# Nanobody mutations against a Peptidase M15A protein

The target is a Peptidase M15A C-terminal domain-containing protein from Pseudomonadota.

Target sequence: MGNLTTNISRHELECNCGECDVNIQDHEPIIQVVQNVCDVFAEIFGVKKVVLIITSPARCYEYNRIPVAEGGPGSDDQSQHPRCNAIDFIILVNGKQVNPERIHAYLCTRHPHKYGFGLYKGKGKSKGFNHADTRAAEARWVAS

Starting nanobody (VHH), numbered sequentially along the chain: EVQLVESGGGLVQAGGSLRLSCVASGIIDDWQVLAWYRQPPGNERDWVATIYRSVTDSADSVKGRFTVSRDNAKNTLYLQMNSLEPEDTATYYCWDDYDEIWGQGTLVTVSS

Structure prediction before any mutation:
Amino acid sequence: MGNLTTNISRHELECNCGECDVNIQDHEPIIQVVQNVCDVFAEIFGVKKVVLIITSPARCYEYNRIPVAEGGPGSDDQSQHPRCNAIDFIILVNGKQVNPERIHAYLCTRHPHKYGFGLYKGKGKSKGFNHADTRAAEARWVAS
Amino acid sequence: EVQLVESGGGLVQAGGSLRLSCVASGIIDDWQVLAWYRQPPGNERDWVATIYRSVTDSADSVKGRFTVSRDNAKNTLYLQMNSLEPEDTATYYCWDDYDEIWGQGTLVTVSS
């Protein structure tokens, strides 16, 4: 069990750079948006708890601009991660990844007319991942 | 076609250690979800540990004792098992989530 919510611990929301104090604050709606996904999919699959892997939480502006070739996220200036309201993640049930398309569909239906939801299909041997942020205006996209 | 072959199982005393290997016949990369499961005698197959990119997670029953890792250059997934208990006795399987395939399994027996 996490120390913020069932699936989320404080340390998982810190910038991956390791050198700053940028973090998603406890009151940010993104935390409950992602926890709700975890709860819904736990119920769908009939398990007590899903496993949430957060791969991109808050990012400081310097870290956000680091190219993938140099070990960074490879994001552009339009990313919401520096606004500390965004999370990239995958969900596992009994060790197997839930199809990100199902998660994307759920998010888009649950939160019409607001928030940013991205479906990343991935390359190579990836089944993809989900992006969620709590921007005020609706944004939906599919990317590689 | 991709195949997974586990090895490293055997008989070990309680408190001991073993390292399991799972060699894939195809290329593995950081973006795959790769996992270990185990099936105790007469029971269902239970999740043990998963690796995705640089992040790992494991079942509460093995947390702190088992460590999953991989070597992409060798197409190999590892499970380091420490502080083994009789309850860890099971056939251990690796799982490749992308290809949706299981290995053949390797038996671990932990005696008192």
């Amino acid at each position: 069990m996490g120390n913020l919510t069932t699936n989320i611990s404080r340390h998982e929301l810190e910038c991956n750079c390791g050198e700053c104090d940028v973090n998603i604050q406890d009151h940010e709606p993104i935390i409950q948006v992602v926890q709700n996904v975890c709860d819904v999919f736990a119920e769908i699959f009939g398990v007590k708890k899903v496993v949430l892997i957060i791969t991109s939480p808050a990012r400081c502006y310097e870290y956000n601009r680091i190219p993938v070739a140099e070990g960074g996220p490879g994001s552009d200036d339009q990313s919401q991660h520096p606004r500390c309201n965004a999370i990239d993640f995958i969900i596992l049930v009994n060790g197997k990844q839930v199809n990100p398309e199902r998660i994307h569909a759920y998010l888009c239906t649950r939160h019409p007319h607001k928030y940013g939801f991205g479906l990343y299909k991935g390359k190579g041997k990836s089944k993809g991942f989900n992006h969620a942020d709590t921007r005020a205006a609706e944004a939906r996209w599919v990317a590689s | 076609e991709v195949q997974l072959v586990e090895s490293g199982g055997g008989l070990v005393q309680a408190g001991g250690s073993l390292r399991l290997s799972c060699v894939a016949s195809g290329i593995i990369d950081d973006w795959q979800v790769l996992a270990w499961y185990r099936q105790p005698p007469g029971n269902e197959r239970d999740w043990v540990a998963t690796i995705y990119r640089s992040v790992t997670d494991s079942a509460d029953s093995v947390k702190g004792r088992f460590t999953v890792s991989r070597d992409n250059a060798k197409n190999t997934l590892y499970l380091q098992m420490n502080s083994l208990e009789p309850e860890d006795t099971a056939t251990y399987y690796c799982w490749d989530d992308y290809d949706e395939i299981w290995g053949q399994g390797t038996l671990v027996t932990v005696s008192s």

Nothing here is measured: the structures are computed, and every effect on binding is a judgment drawn from how a structure prediction model rates the interface.

## CDR contacts with the target's strands and loops

The first mutant is I27W/V33W, in CDR1. The binder's I27 hydrogen-bonds through its backbone to target K125, and its V33 rests against target Q97. Predicted binding is far weaker than for the starting design. The model finds no reliable pose, possibly because the tryptophans need more room than these sites offer.

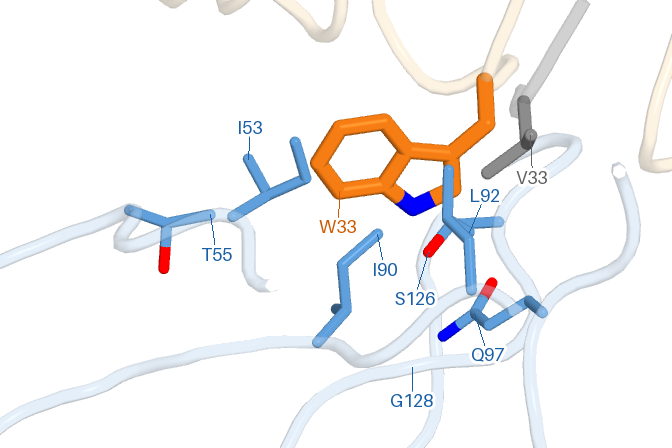
V33W near target L92, Q97 and S126, with the old side chain in gray, the new one in orange and target residues in blue. Only one of the repeated predictions is pictured each time, with dashes for its possible hydrogen bonds; the description keeps to bonds found in a majority of the models.

Y52F/Y98L changes two binder tyrosines: Y52 in CDR2, which lies on target strand residues I53, T55 and I90, and Y98 in CDR3, which leans on target K125 and S126. Predicted affinity decreases, and the binder's placement becomes uncertain. The loss of either the Y52 hydroxyl or the Y98 ring could be responsible.

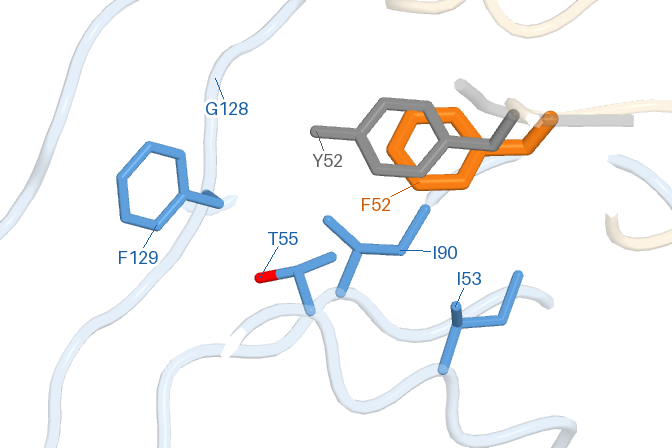
Y52F beside target I53, T55 and I90.

D97Y replaces a CDR3 aspartate that hydrogen-bonds to the backbone of target Q97 and holds target K127 by a salt bridge, packing and a backbone hydrogen bond. The result is a large drop in predicted affinity, with no dependable pose. Tyrosine cannot form the salt bridge and is probably too bulky for this polar site.

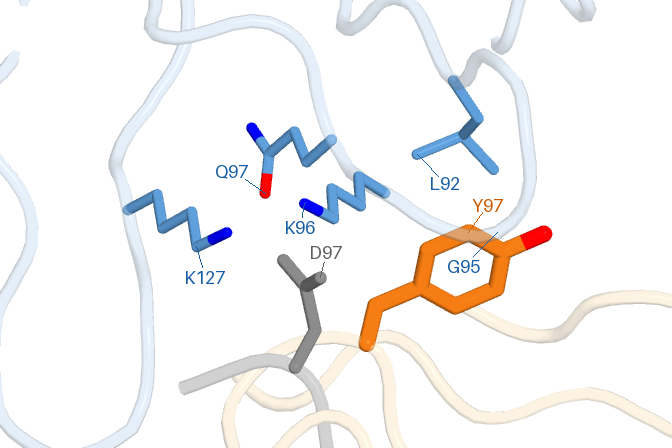
D97Y with target K96, Q97 and K127.

In Q32T/V55G, the CDR1 glutamine being replaced touches target K125 and shares a backbone-to-backbone hydrogen bond with it, while the CDR2 valine contacts target I53. Predicted binding is weaker, and the complex is poorly defined. Glycine leaves no side chain to cover I53, and branched threonine may disturb the CDR1 backbone.

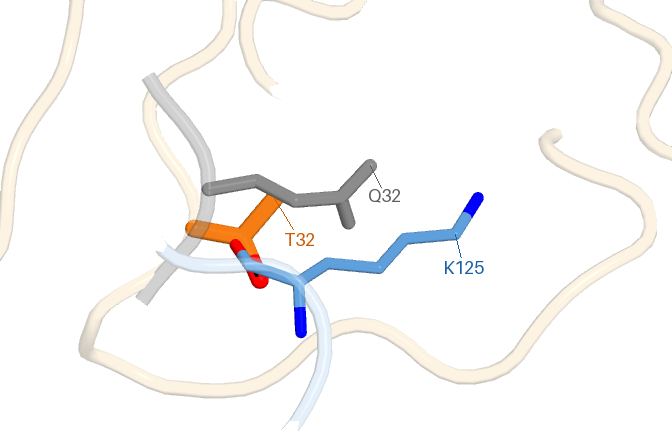
Q32T next to target K125.

T50I/Y52L alters CDR2 where binder T50 meets target L92 and binder Y52 spans target I53, T55 and I90. Predicted affinity falls sharply, so the starting design remains the current lead. No trustworthy pose emerges. Both new residues are hydrophobic, which suggests that this largely nonpolar patch also demands a particular shape or polar group.

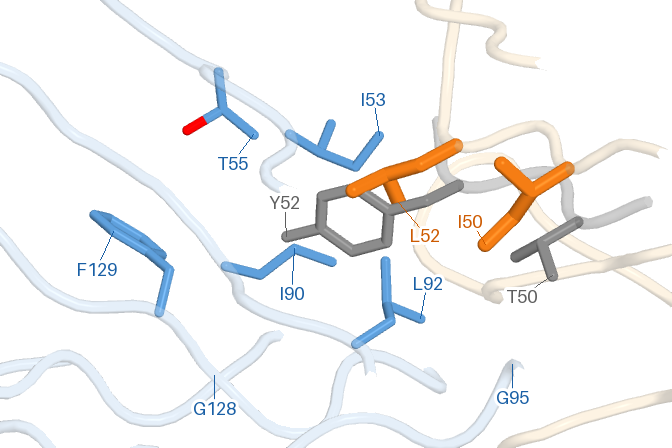
T50I and Y52L facing target I53, T55, I90 and L92.

D57N swaps an acid for its amide at a CDR2 position that sits against target V51. Predicted binding is stronger, and this mutant becomes the current lead. N57 keeps V51, adds target I53 and hydrogen-bonds to the backbone of target L52. Elsewhere, binder D97 now packs against target Q97, while I27 and D29 lose their hydrogen bonds to target K125 and W31 leaves target S126. A neutral amide probably costs less than a charge to bury beside hydrophobic residues, and it can also donate a hydrogen bond.

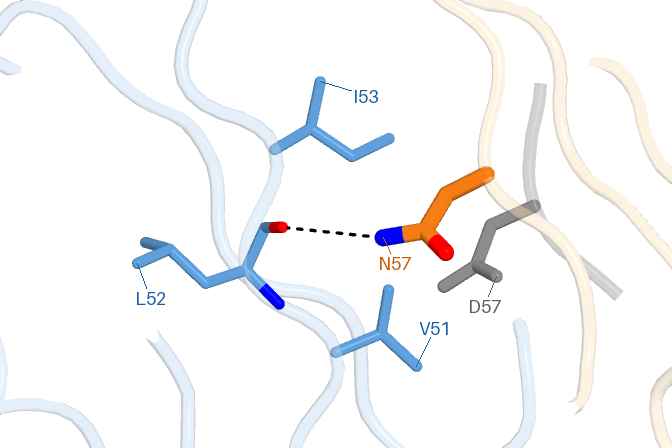
D57N alongside target V51, L52 and I53.

D97R reverses the charge of the binder aspartate that pairs with target K127 and contacts target K96 and Q97. Against the new lead, predicted affinity decreases greatly. The model cannot place the binder with confidence, but repulsion between the arginine and the flanking lysines is a likely cause.

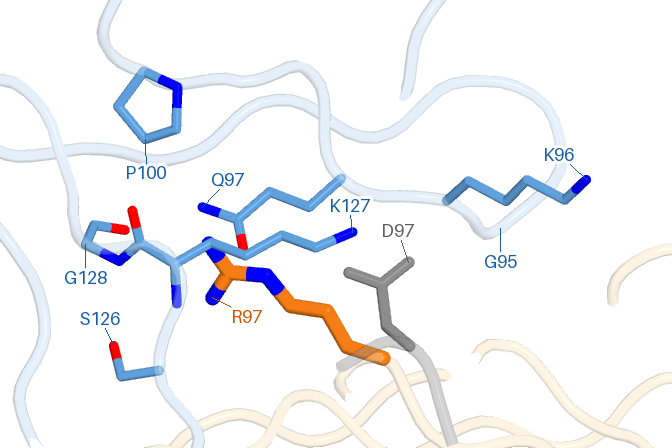
D97R laid onto the earlier design's pose, among target K96, Q97 and K127.

I27V/Y52W shortens binder I27, which now only grazes target K125, and enlarges the ring lying on target I53, T55 and I90. Predicted binding is much weaker, with no settled pose. Because I27 contributes so little contact, an oversized indole at 52 is the likelier cause, though the mutations are not tested apart.

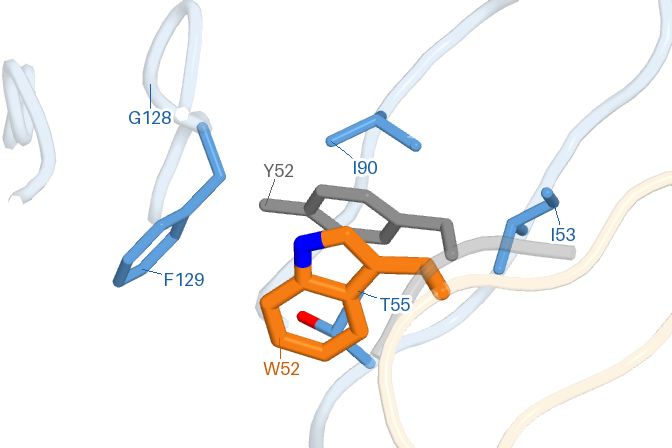
Y52W against target I53, T55 and I90.

## CDR1 and the hydrophobic patch around target I53

W31S/V55F removes a ring from CDR1, where W31 contacts target F129, and adds one to CDR2, where V55 contacts target I53 and T55. Predicted affinity increases, and both mutations join D57N in the current lead. F55 lies on I53, while S31 only brushes target K123, K125 and S126. Binder T50 gains a hydrogen bond to the backbone of target G95, and binder D96 a salt bridge to K125. Framework Y37 gives up its G95 contacts and its packing against target N94, and meets target K96. The phenyl ring may cover I53 better, or serine may let the binder settle more comfortably.

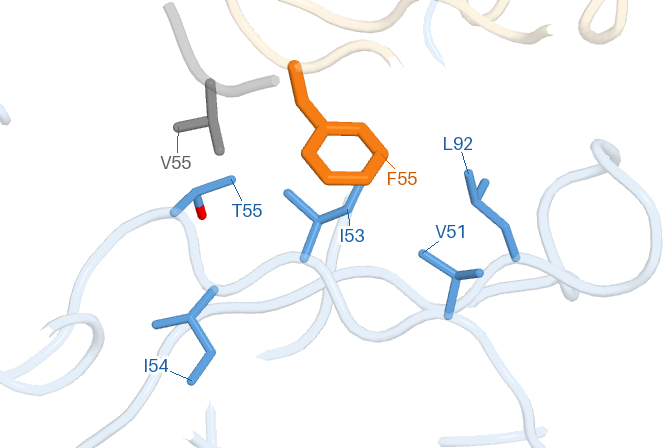
V55F near target V51, I53 and T55.

Q32Y puts an aromatic residue where the binder's glutamine rests on target K125. Predicted binding weakens greatly, and no reliable complex is found. A rigid ring may fit beside this lysine less easily than a slender, flexible glutamine does.

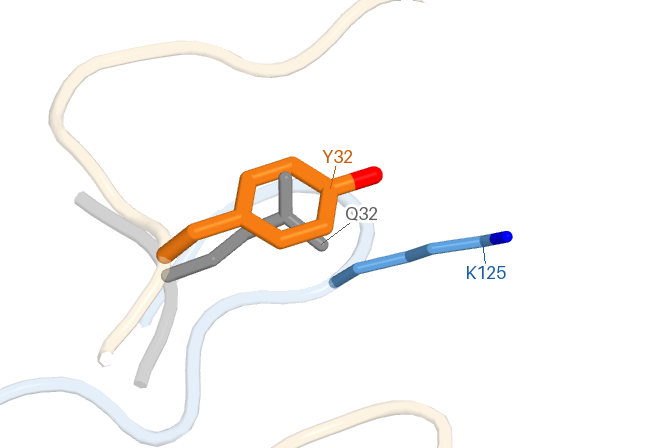
Q32Y beside target K125.

F55Y/Y98V adds a hydroxyl to the binder ring on target I53 and shrinks the CDR3 residue lying along target K125 and S126. Predicted affinity is far lower. Yet Y55 keeps I53, adds target T55 and hydrogen-bonds to the backbone of target I54, while V98 keeps the same neighbors. The salt bridge from binder D96 to K125 is lost. These contacts do not readily explain so large a drop, although valine presumably covers less of the loop than tyrosine.

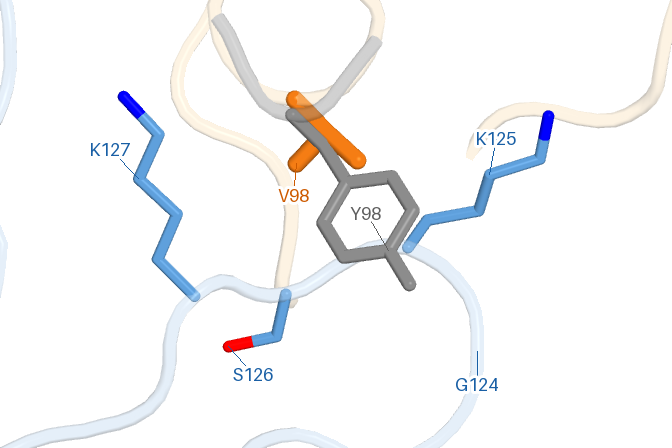
Y98V along target G124, K125, S126 and K127.

Y52F/D97G takes the hydroxyl from binder Y52, which lies on target I53 and I90, and the side chain from binder D97, which engages target K96, Q97 and K127. Predicted binding is far weaker, and the pose is uncertain. Given the other substitutions at 97, the missing carboxylate is a plausible cause, though Y52F may contribute.

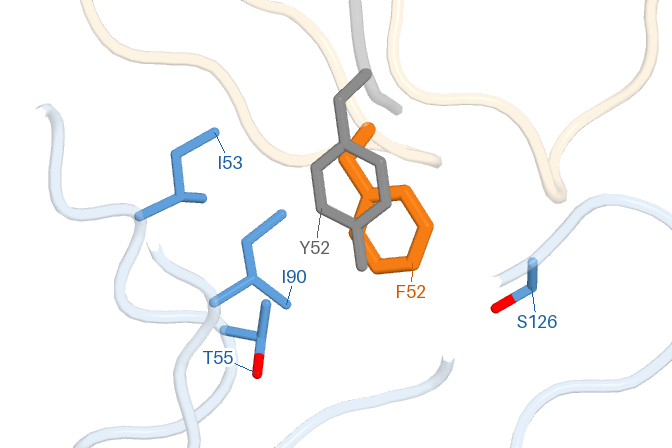
Y52F with target I53, T55, I90 and S126.

T50G/F55W changes binder T50, which touches target L92 and hydrogen-bonds to the backbone of target G95, along with binder F55 on target I53. A steep decrease in predicted affinity follows, without a credible pose. Glycine may leave a gap over L92, and tryptophan may overfill the space beside I53.

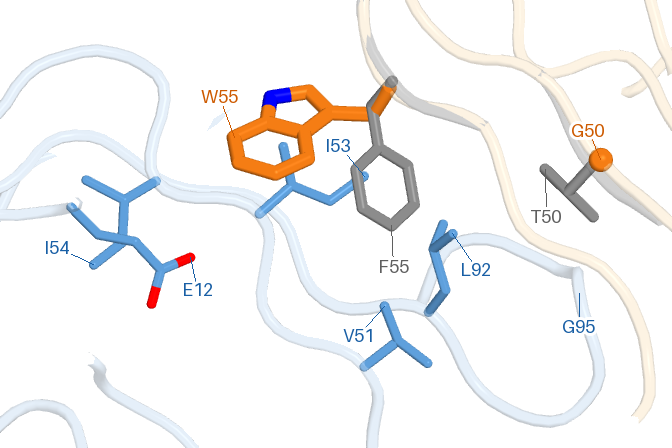
T50G and F55W laid onto the earlier design's pose, near target V51, I53, L92 and G95.

## Around target K125 and G95

I27A trims a CDR1 side chain that scarcely reaches target K125. Predicted binding is essentially unchanged, and the current lead keeps I27. Alanine makes the same glancing contact, so the larger side chain appears dispensable. The salt bridge from binder D96 to K125 also disappears, suggesting that it adds little.

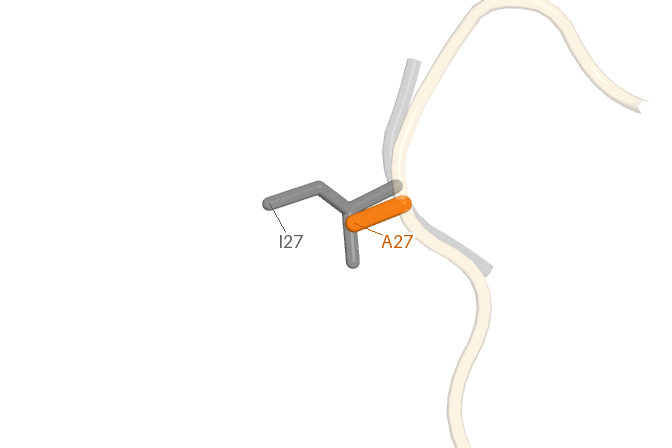
I27A, with no target residue close enough to be drawn.

A35L/D99L places leucine at binder A35, just within reach of target G95, and at binder D99, which forms a salt bridge with target K125. Predicted affinity drops heavily, and the model settles on no clear arrangement. Leucine cannot keep the charge pair at 99 and may cause crowding at 35.

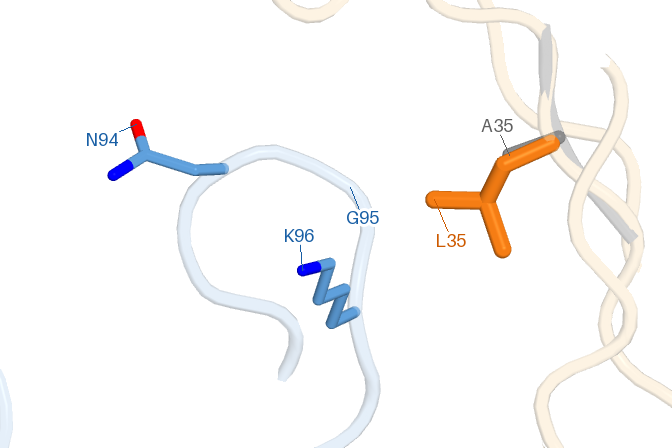
A35L laid onto the earlier design's pose, next to target N94, G95 and K96.

## CDR2 near target N16 and V51

S54R/S58Y replaces two CDR2 serines, neither in steady contact with the target. Predicted binding is stronger, and both mutations are carried into the current lead. R54 hydrogen-bonds to target N16, whereas Y58 finds no consistent partner. Binder S31 now rests on target S126, while binder T50 loses its hydrogen bond to target G95 and binder D96 its salt bridge to target K125. Arginine's longer reach is the most visible explanation, but an indirect effect of Y58 remains possible.

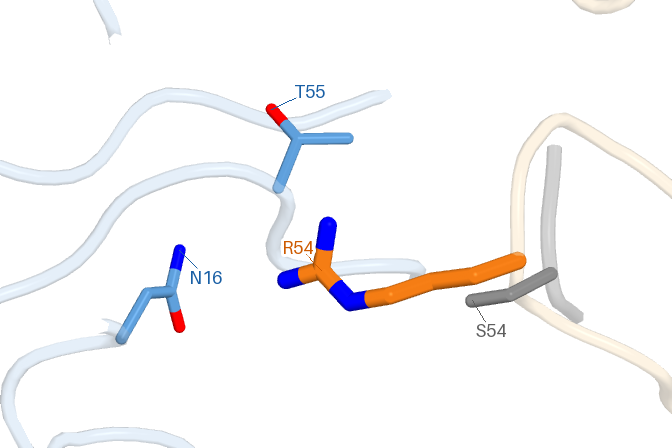
S54R with target N16 and T55.

N57R/D97E puts a positive charge on the binder residue against target V51 and lengthens the acid that engages target K96, Q97 and K127. Predicted affinity decreases, and the pose shifts. R57 forms a salt bridge with target E12, contacts V51 and I53, and hydrogen-bonds to the L52 backbone. E97 keeps the salt bridge to K127 but loses the backbone hydrogen bond. In the framework, W47 moves from target N94 and G95 to V51, and the Y37 hydrogen bond moves from N94 to G95. The longer side chains may push the binder out of a better position.

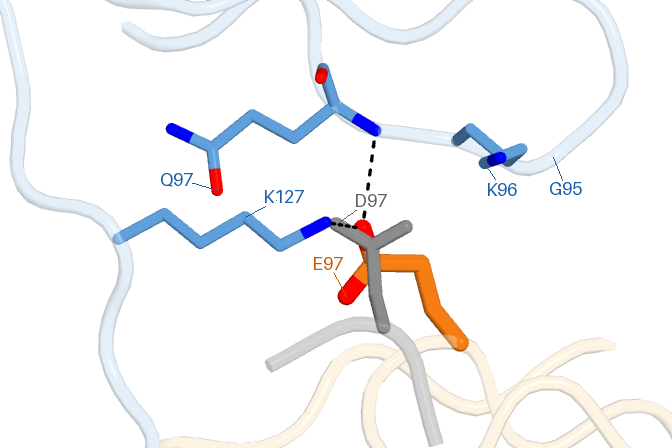
D97E among target G95, K96, Q97 and K127.

N57D restores the binder's original aspartate in place of the asparagine touching target V51. Predicted binding is much weaker, so N57 stays. D57 still touches V51, and the contacts alone do not account for the difference. A negative charge is probably unwelcome beside this hydrophobic strand and near target E12, consistent with the earlier gain from D57N.

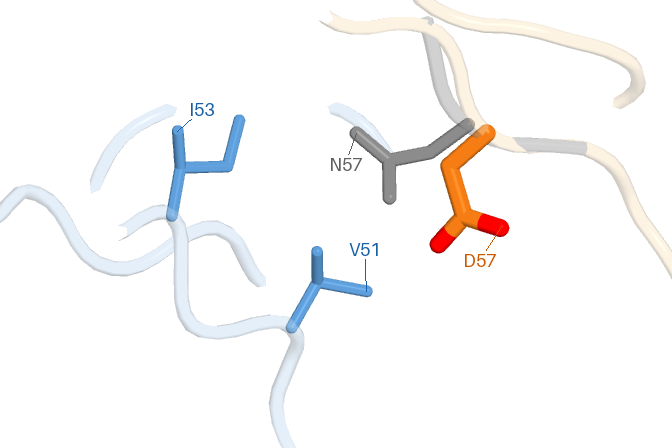
N57D beside target V51 and I53.

## The interface as a whole

The best design is W31S/S54R/V55F/D57N/S58Y, with far stronger predicted binding than the starting nanobody and a confidently modelled interface.

Final sequence: EVQLVESGGGLVQAGGSLRLSCVASGIIDDSQVLAWYRQPPGNERDWVATIYRRFTNYADSVKGRFTVSRDNAKNTLYLQMNSLEPEDTATYYCWDDYDEIWGQGTLVTVSS

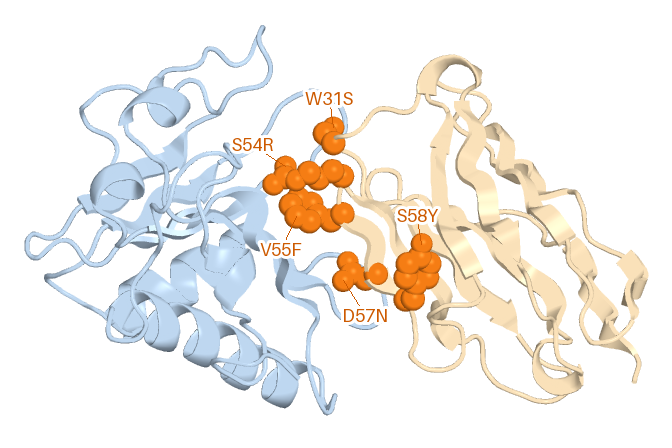
The whole final complex, with the target in pale blue, the binder in pale orange and the side chains that differ from the start as orange spheres.

At the target's lysine-rich loops, the predictions favor an acidic CDR3. The clearest preference is for aspartate at binder 97, which pairs with target K127 and hydrogen-bonds to the backbone of target Q97. Binder D99 and E100 pair with K125 and K127, respectively. Binder Q32 and Y98 lie along K125, and a small S31 hydrogen-bonds to that loop's backbone. The target loop from N94 to K96 is met by the binder's aromatic Y37, W47, W95 and W102.

Over the target's hydrophobic strands, the predictions favor an uncharged, closely fitting CDR2 surface: T50 on target L92, Y52 on I53 and I90, F55 on I53 and T55, and N57 on V51. At the edge, a long polar R54 reaches target N16. Of the retained mutations, only D57N is tested alone, and the others are supported as pairs.

The predictions argue most directly against an acid at binder 57, tyrosine or arginine at 97, and tyrosine at 32. Paired mutations also caution against tryptophan at 33, 52 or 55, glycine at 50 or 55, and replacing Y52, Y98 or D99. An added hydrogen bond or salt bridge does not ensure higher predicted affinity when existing contacts are disturbed at the same time.